Q: The target is a DUF1883 domain-containing protein from Pseudomonadota, possibly just one domain of it: MKFLHTREHLEEGDVVVVQCSHQCNVRLTTDTNFSRFKQGGRHEYFGGFYKMLPARIAAPSTGYWNITIDIGGGSATITHSINIIRNS

The starting binder is a nanobody: QVQLQESGGGLVQPGSSLRLSCAASGFKAYVYAMHWVRQAPGKGPEWVSSIMGFGEEINYATSVKGRFSISRDNPSKTLYLQMNSLRPEDSAVYYCARARPGSGGPGGGGFEYRGQGTQVTVSS

Structure prediction before any mutation:
């Protein structure tokens, strides 16, 4: 399945803001769950499917998080942006 | 420790309204999607409604759409269910739930029940 991905260090409570040209899944995963996601396996994530954009997902804990965007398969070209609102 | 406390239930007549509340503690409320689930005697749990952490994505079961309204107030860590035009079929114990983090792929997610629930009884 095609998806867009970036890995970011986030602090607990940082808000990931995702704009996307399509309604899309936006998922925030740990490294372990990202590996499972890539393998088509069972995985846990924060976020989900967003009918309204931007999507906003708060980081549950401090650490590295994987941000993924997908439209559930298919070949549509999507454009996107990811901004992180930090509360230091 | 995660705690959820439901309140606002009662015995009402058909056509009445009730507002349920769910007080949350022990976690950052805005991180999690929250749900209302109900269970009538002799039945399994029935999902009622969900709301995402910042309130953008609200969903309802077909049986309650147009009559019930979910909302949340993140500063007070409180989830609400406004129930209008109540019917006898709505009688159940209502639970608020923090769902397990979303599960994708084979064998997807489930619900966590964290409080004792609040009884709603609709009868003449």
């Amino acid at each position: 399945m095609k998806f867009l991905h970036t890995r970011e260090h986030l602090e607990e409570g940082d808000v990931v803001v995702v704009q996307c040209s399509h309604q899309c899944n936006v998922r925030l995963t740990t490294d372990t769950n990202f590996s499972r996601f890539k393998q088509g396996g069972r995985h846990e994530y924060f976020g989900g499917f967003y009918k309204m954009l931007p999507a906003r997902i708060a980081a549950p804990s401090t650490g590295y998080w994987n941000i993924t965007i997908d439209i559930g398969g298919g070949s549509a070209t999507i454009t996107h942006s990811i901004n992180i609102i930090r509360n230091s | 420790q995660v705690q959820l406390q439901e309140s606002g239930g009662g015995l009402v007549q058909p056509g009445s309204s009730l507002r349920l509340s769910c007080a949350a503690s022990g976690f950052k409320a805005y991180v999690y999607a929250m749900h209302w689930v109900r269970q009538a005697p002799g039945k399994g749990p029935e999902w009622v409604s969900s709301i995402m952490g910042f309130g953008e994505e609200i969903n309802y079961a077909t049986s309650v759409k147009g009559r019930f309204s979910i909302s949340r107030d993140n500063p007070s860590k409180t989830l609400y269910l406004q129930m209008n035009s109540l019917r006898p079929e709505d009688s159940a114990v209502y639970y608020c739930a923090r769902a397990r983090p979303g599960s994708g792929g084979p064998g997807g997610g489930g619900f966590e029940y964290r409080g004792q629930g609040t009884q709603v009884t609709v009868s003449s």

Where does it sit?

A: On strands and loops bearing the target's aromatic Y45, F46 and Y50, nonpolar V15 and A58, and charged E44, K51 and R56. All structures and binding outcomes here are computed, not measured. Numbering is sequential along each chain, rather than by an antibody scheme.

Q: Does S103G in CDR3 compromise binding relative to the start?

A: No, it's a predicted improvement. Serine only grazes target H43, E44 and Y45; glycine still grazes H43 and Y45, while binder E56 gains packing against target Y50. Extra backbone freedom may help the loop settle. This becomes the parent sequence, the best so far, on which the next step builds.

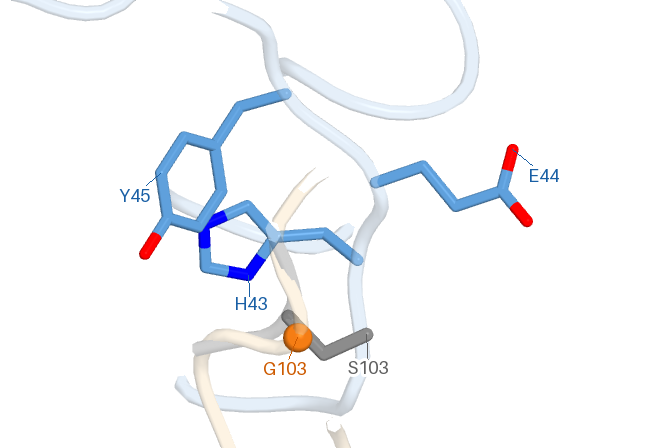
S103G beside target H43, E44 and Y45, with the old side chain gray, the new orange and target residues blue. In every panel, a dashed line is a polar contact in that particular model; only those that persist from model to model count as bonds in the text.

Q: I'm worried G102D with G107A might wreck binding. Should I be?

A: Yes, binding is predicted to worsen. These CDR3 glycines use their backbones to hydrogen-bond to target Y45 and R42, respectively. The variant has no reliable pose, and neither substitution can be singled out.

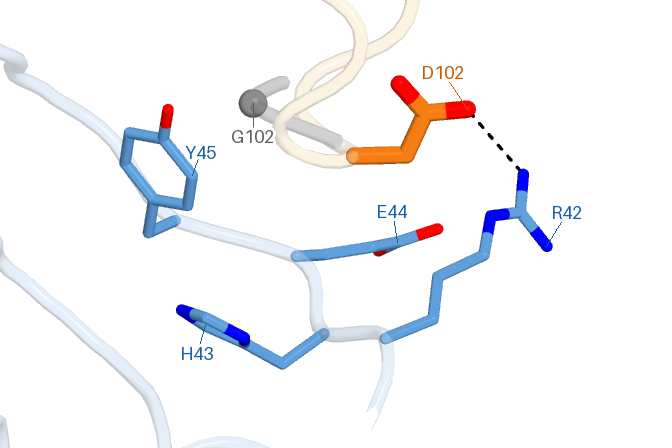
G102D near target R42, H43, E44 and Y45.

Q: Is my colleague right that F54H with G107L binds more poorly than the parent sequence?

A: Yes, far more poorly in the prediction. F54 in CDR2 rests against target V15, R56, I57 and A58, while G107 bonds to target R42. The new contacts are uncertain. Polar histidine may suit that largely nonpolar patch badly, though leucine could contribute.

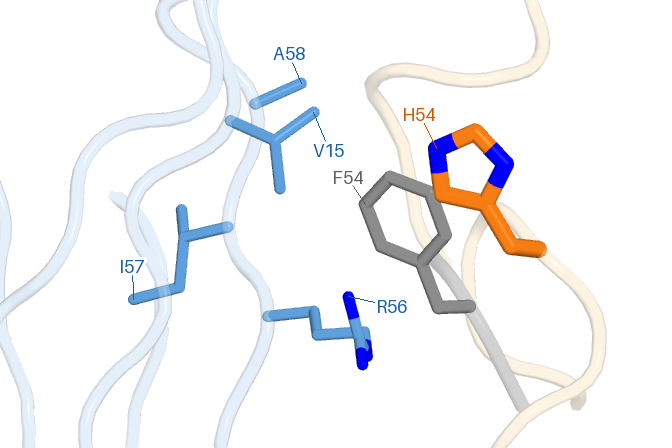
F54H near target V15, R56, I57 and A58.

Q: Does G104H help or hurt?

A: Neither, as modelled. G104 in CDR3 hydrogen-bonds through its backbone to target H43, whereas histidine finds no lasting contact. That link appears dispensable.

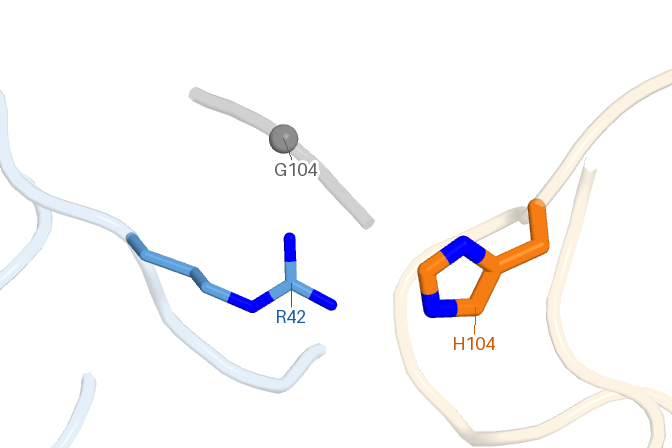
G104H near target R42, with the old binder overlaid on the new pose.

Q: Would G104L with G105Q be worth keeping?

A: Not especially; predicted binding barely changes. G104's bonding to target H43 disappears, as does G105's light touch on target G41, R42 and H43. Neither replacement engages steadily, suggesting this stretch contributes little.

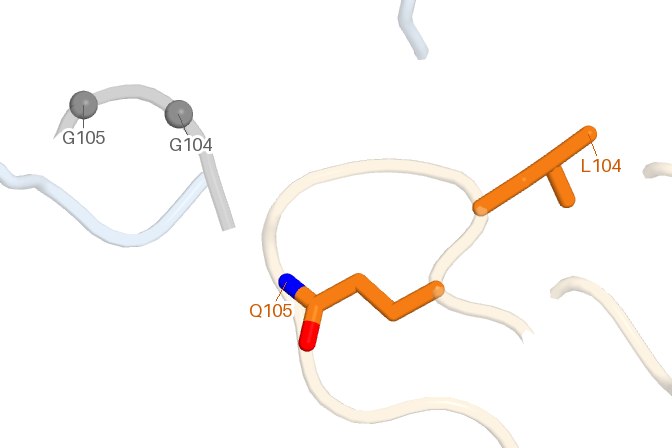
G104L and G105Q, with the old binder overlaid on the new pose.

Q: Gain, loss or no change from E57I?

A: A predicted loss. E57 in CDR2 lies against target Y50 and K51 and hydrogen-bonds to the target backbone at K51 and M52. Isoleucine's placement is unresolved, but its side chain cannot accept hydrogen bonds, a plausible cause.

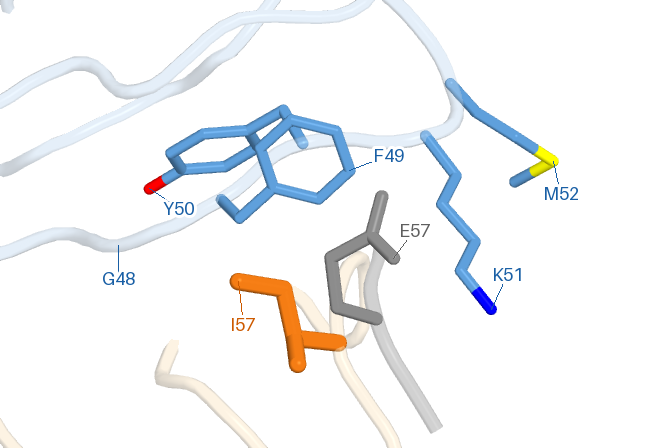
E57I near target Y50, K51 and M52.

Q: Does V31M with G104L compromise binding?

A: Yes, the computed loss is large. V31 in CDR1 nestles against target F46 and P60, and G104 bonds to target H43. No dependable pose emerges. Since G104L is tolerated alongside G105Q, suspicion falls on methionine, perhaps too long for this spot.

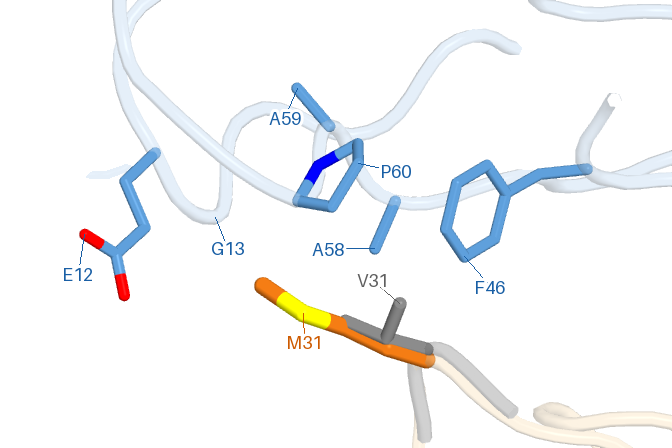
V31M near target F46, A58 and P60.

Q: Should I worry about P101L?

A: Yes, binding is expected to worsen. P101 in CDR3 sits against target F46, and the leucine variant cannot be placed reliably. Proline's ring may both fit the aromatic surface and brace the loop.

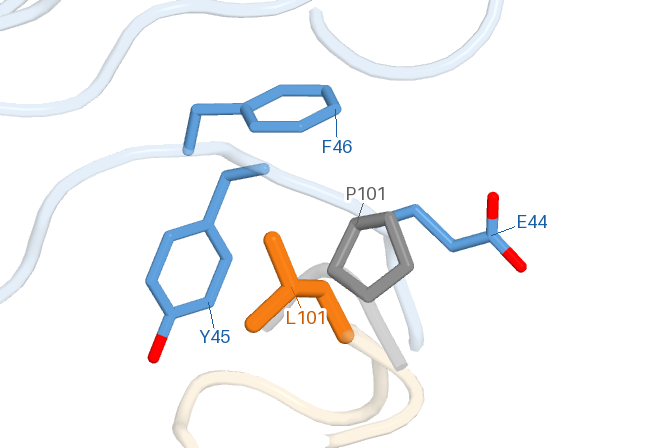
P101L near target E44, Y45 and F46.

Q: My colleague thinks G104A weakens binding. Do you agree?

A: No, predicted binding is comparable. Alanine gives up glycine's bonding to target H43, while binder K28 gains a salt bridge with target E12. Position 104 again looks tolerant, but the parent sequence keeps glycine.

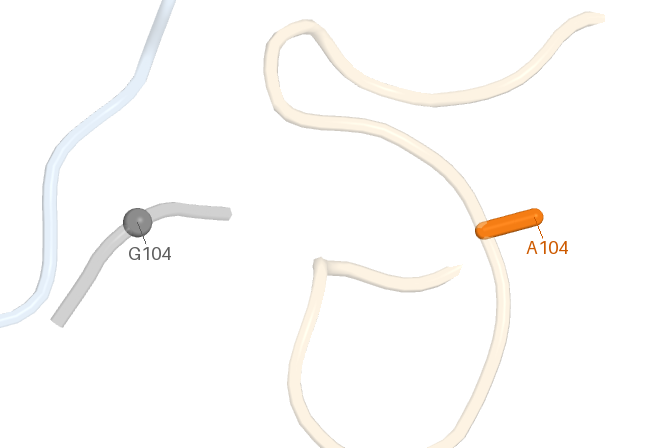
G104A, with the old binder overlaid on the new pose.

Q: Does G102S help or hurt?

A: It hurts, by prediction. G102's backbone hydrogen-bonds to that of target Y45. Serine might shift the loop's preferred shape, but without a trustworthy pose, the contacts cannot settle the cause.

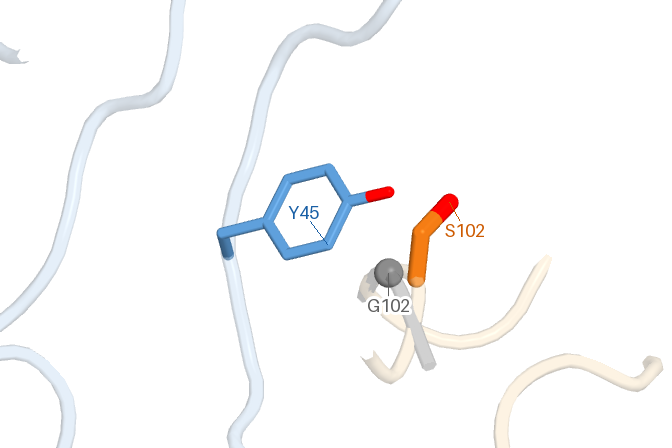
G102S near target Y45.

Q: Would G102D with G103R be worth adopting?

A: No, modelled binding declines. G102 bonds to target Y45, and G103 brushes target H43 and Y45. The new arrangement is uncertain; charged side chains may be awkward so near the target's backbone.

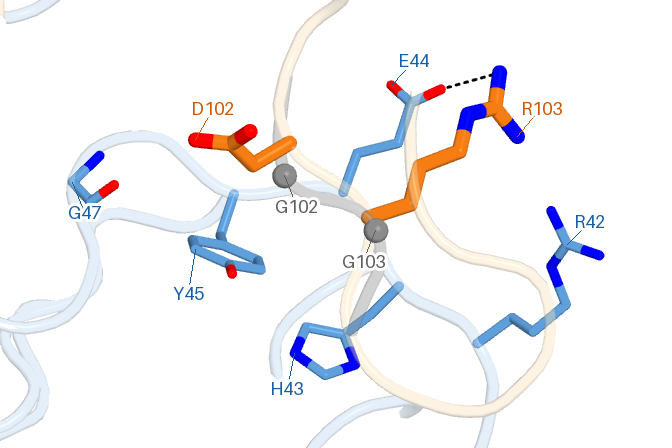
G102D and G103R near target R42, H43, E44 and Y45.

Q: Gain, loss or no change from F54W?

A: A large predicted loss, with no convincing pose. Phenylalanine covers target V15, R56, I57 and A58. Tryptophan is aromatic too, but bulkier, so this patch probably selects for size and shape.

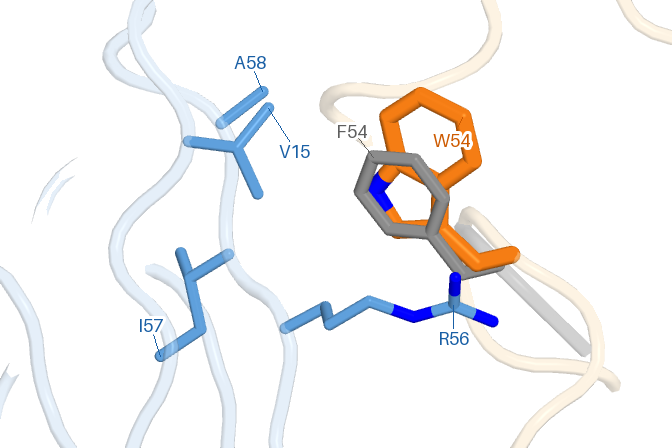
F54W near target V15, R56, I57 and A58.

Q: Does V31W with P101L compromise binding?

A: Yes, predicted binding falls sharply. V31 and P101 both meet target F46, and V31 also reaches target P60. Where their replacements settle is unclear. P101L already hurts alone, and tryptophan may add crowding around the same aromatic ring.

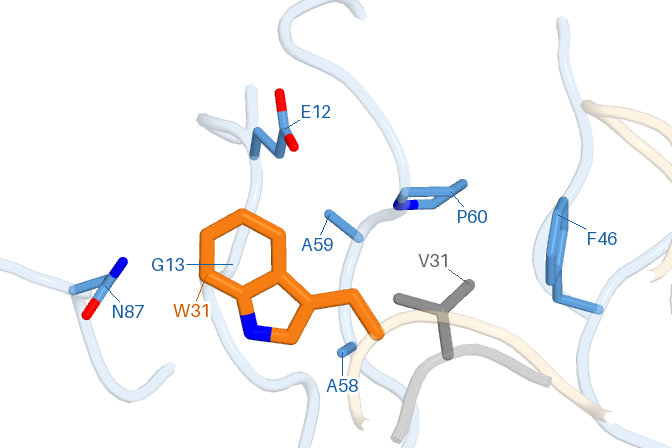
V31W near target F46, A58 and P60.

Q: I'm worried E56D with G102V might wreck binding. Should I be?

A: No, it's a large predicted improvement. In CDR2, the shorter D56 gives up glutamate's packing against target Y50, keeps the hydrogen bond to target R56's backbone, and forms a salt bridge with that arginine. Target K51 gains a salt bridge with binder E57 and a hydrogen bond with binder I58's backbone.

In CDR3, V102 leans on target R42, and the backbone bond to target Y45 passes from binder position 102 to P101. P101 leaves target F46, and G104 loses its backbone pairing with target H43. Better charge pairing may help, but neither substitution is isolated. Both enter the parent sequence.

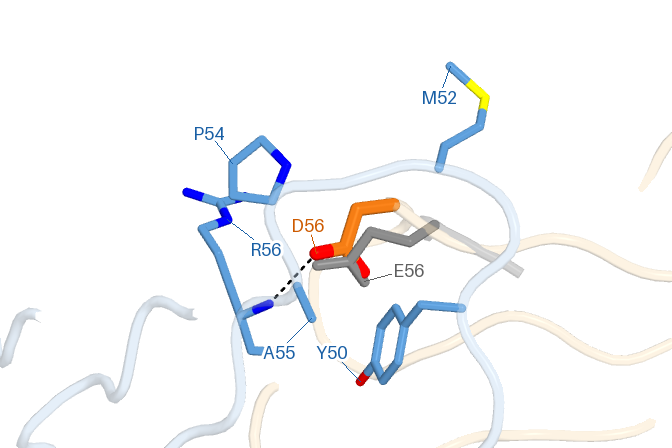
E56D near target Y50, M52 and R56.

Q: Is it true, as my colleague thinks, that E57V with G103Q binds more poorly than this new parent sequence?

A: Yes, the predicted drop is large. E57 holds target Y50, K51 and M52 through packing, hydrogen bonds and the salt bridge, while G103's backbone now bonds to target H43. The variant's pose is unresolved. Valine cannot reproduce glutamate's polar links, and glutamine may restrict the loop; either could matter.

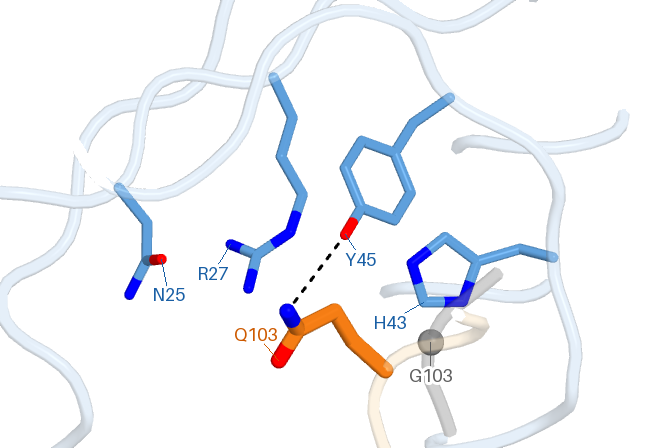
G103Q near target N25, R27, H43 and Y45.

Q: Does E57A with R100T help or hurt?

A: It hurts greatly, as modelled. Alanine still touches target Y50 but loses glutamate's links to target K51 and M52, and binder I58's bond to K51 also goes. In CDR3, threonine stays against target E44 but lacks arginine's salt bridge to it and its packing with target F46. Losing both charge pairs is a plausible cause, though their shares are unknown.

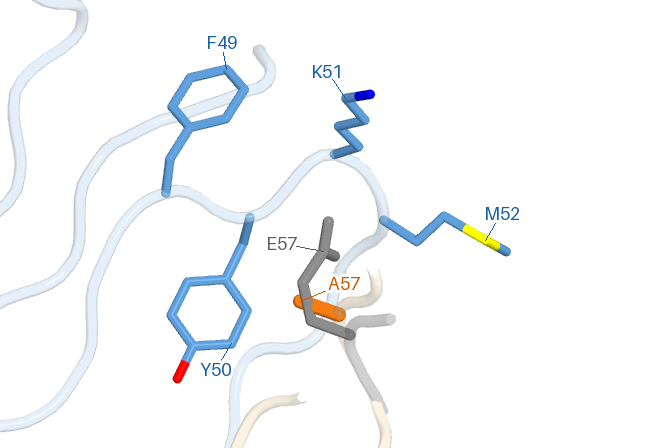
E57A near target F49, Y50, K51 and M52.

Q: Would M52Y with V102G be worth keeping?

A: Yes, predicted binding improves. Binder M52 in CDR2 lies over target G47, G48 and Y50. Tyrosine keeps the latter two contacts and adds a hydrogen bond to target F49's backbone. Target glycines leave the backbone exposed, which may suit a flat ring tipped with a hydroxyl.

Restoring G102 trades valine's contact with target R42 for backbone bonding to target Y45. P101 gives up its own bond to Y45 and settles against target E44 and F46. R100's salt bridge and G103's backbone pairing with target H43 disappear. Neither substitution can take sole credit, and both join the parent sequence.

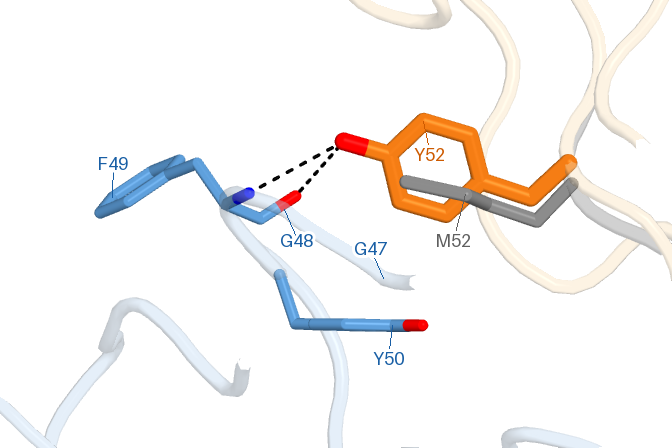
M52Y near target G47, G48, F49 and Y50.

Q: Gain, loss or no change from G103S?

A: A large predicted loss. G103 has no stable contact here, and serine only skims target H43, E44 and Y45, while binder D56 loses its bond to target R56's backbone. The local contacts hardly explain so large a drop; glycine may allow a loop shape that serine disfavors.

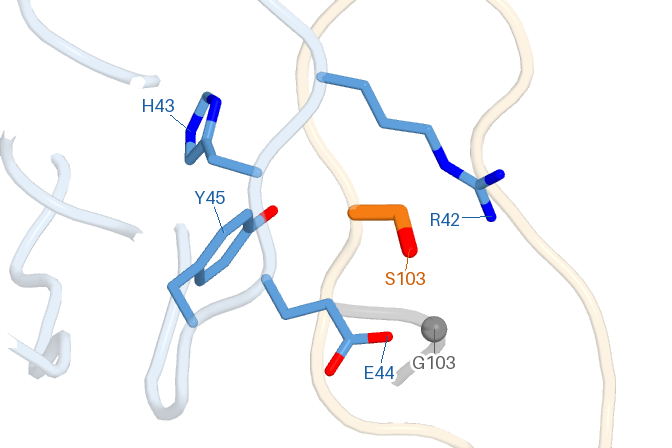
G103S near target R42, H43, E44 and Y45, with the old binder overlaid on the new pose.

Q: Which design ranks best overall?

A: The one carrying M52Y, E56D and S103G, with position 102 back at glycine. Its interface is confidently modelled, and its predicted binding is far better than the start's: QVQLQESGGGLVQPGSSLRLSCAASGFKAYVYAMHWVRQAPGKGPEWVSSIYGFGDEINYATSVKGRFSISRDNPSKTLYLQMNSLRPEDSAVYYCARARPGGGGPGGGGFEYRGQGTQVTVSS

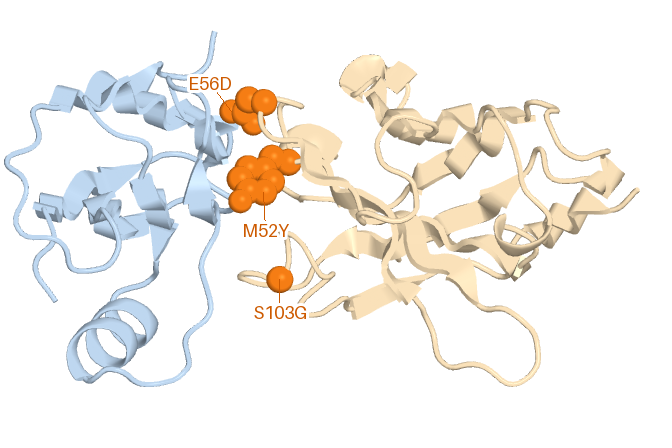
The whole final complex, with the target pale blue, the binder pale orange and side chains that differ from the start as orange spheres.

Q: What does this target want from a binder?

A: The predictions favor closely fitted packing: binder V31, Y32 and P101 around target F46, and binder F54 on the patch around target V15 and A58. In CDR2, the best combination adds tyrosine at 52 and aspartate at 56, both bonding to the target backbone, and keeps glutamate at 57, which joins I58 and N59 in holding target K51. In CDR3, the predictions favor glycine at 103 and a backbone bond to target Y45, supplied in the best design by G102.

They argue against larger side chains at binder positions 31, 54 and 101, nonpolar ones at 57, and serine at 102 or 103. Histidine at 54, aspartate at 102 and replacements at 107 are suspect, though seen only in pairs. Position 104 looks forgiving, accepting alanine, histidine or leucine with little change in predicted binding.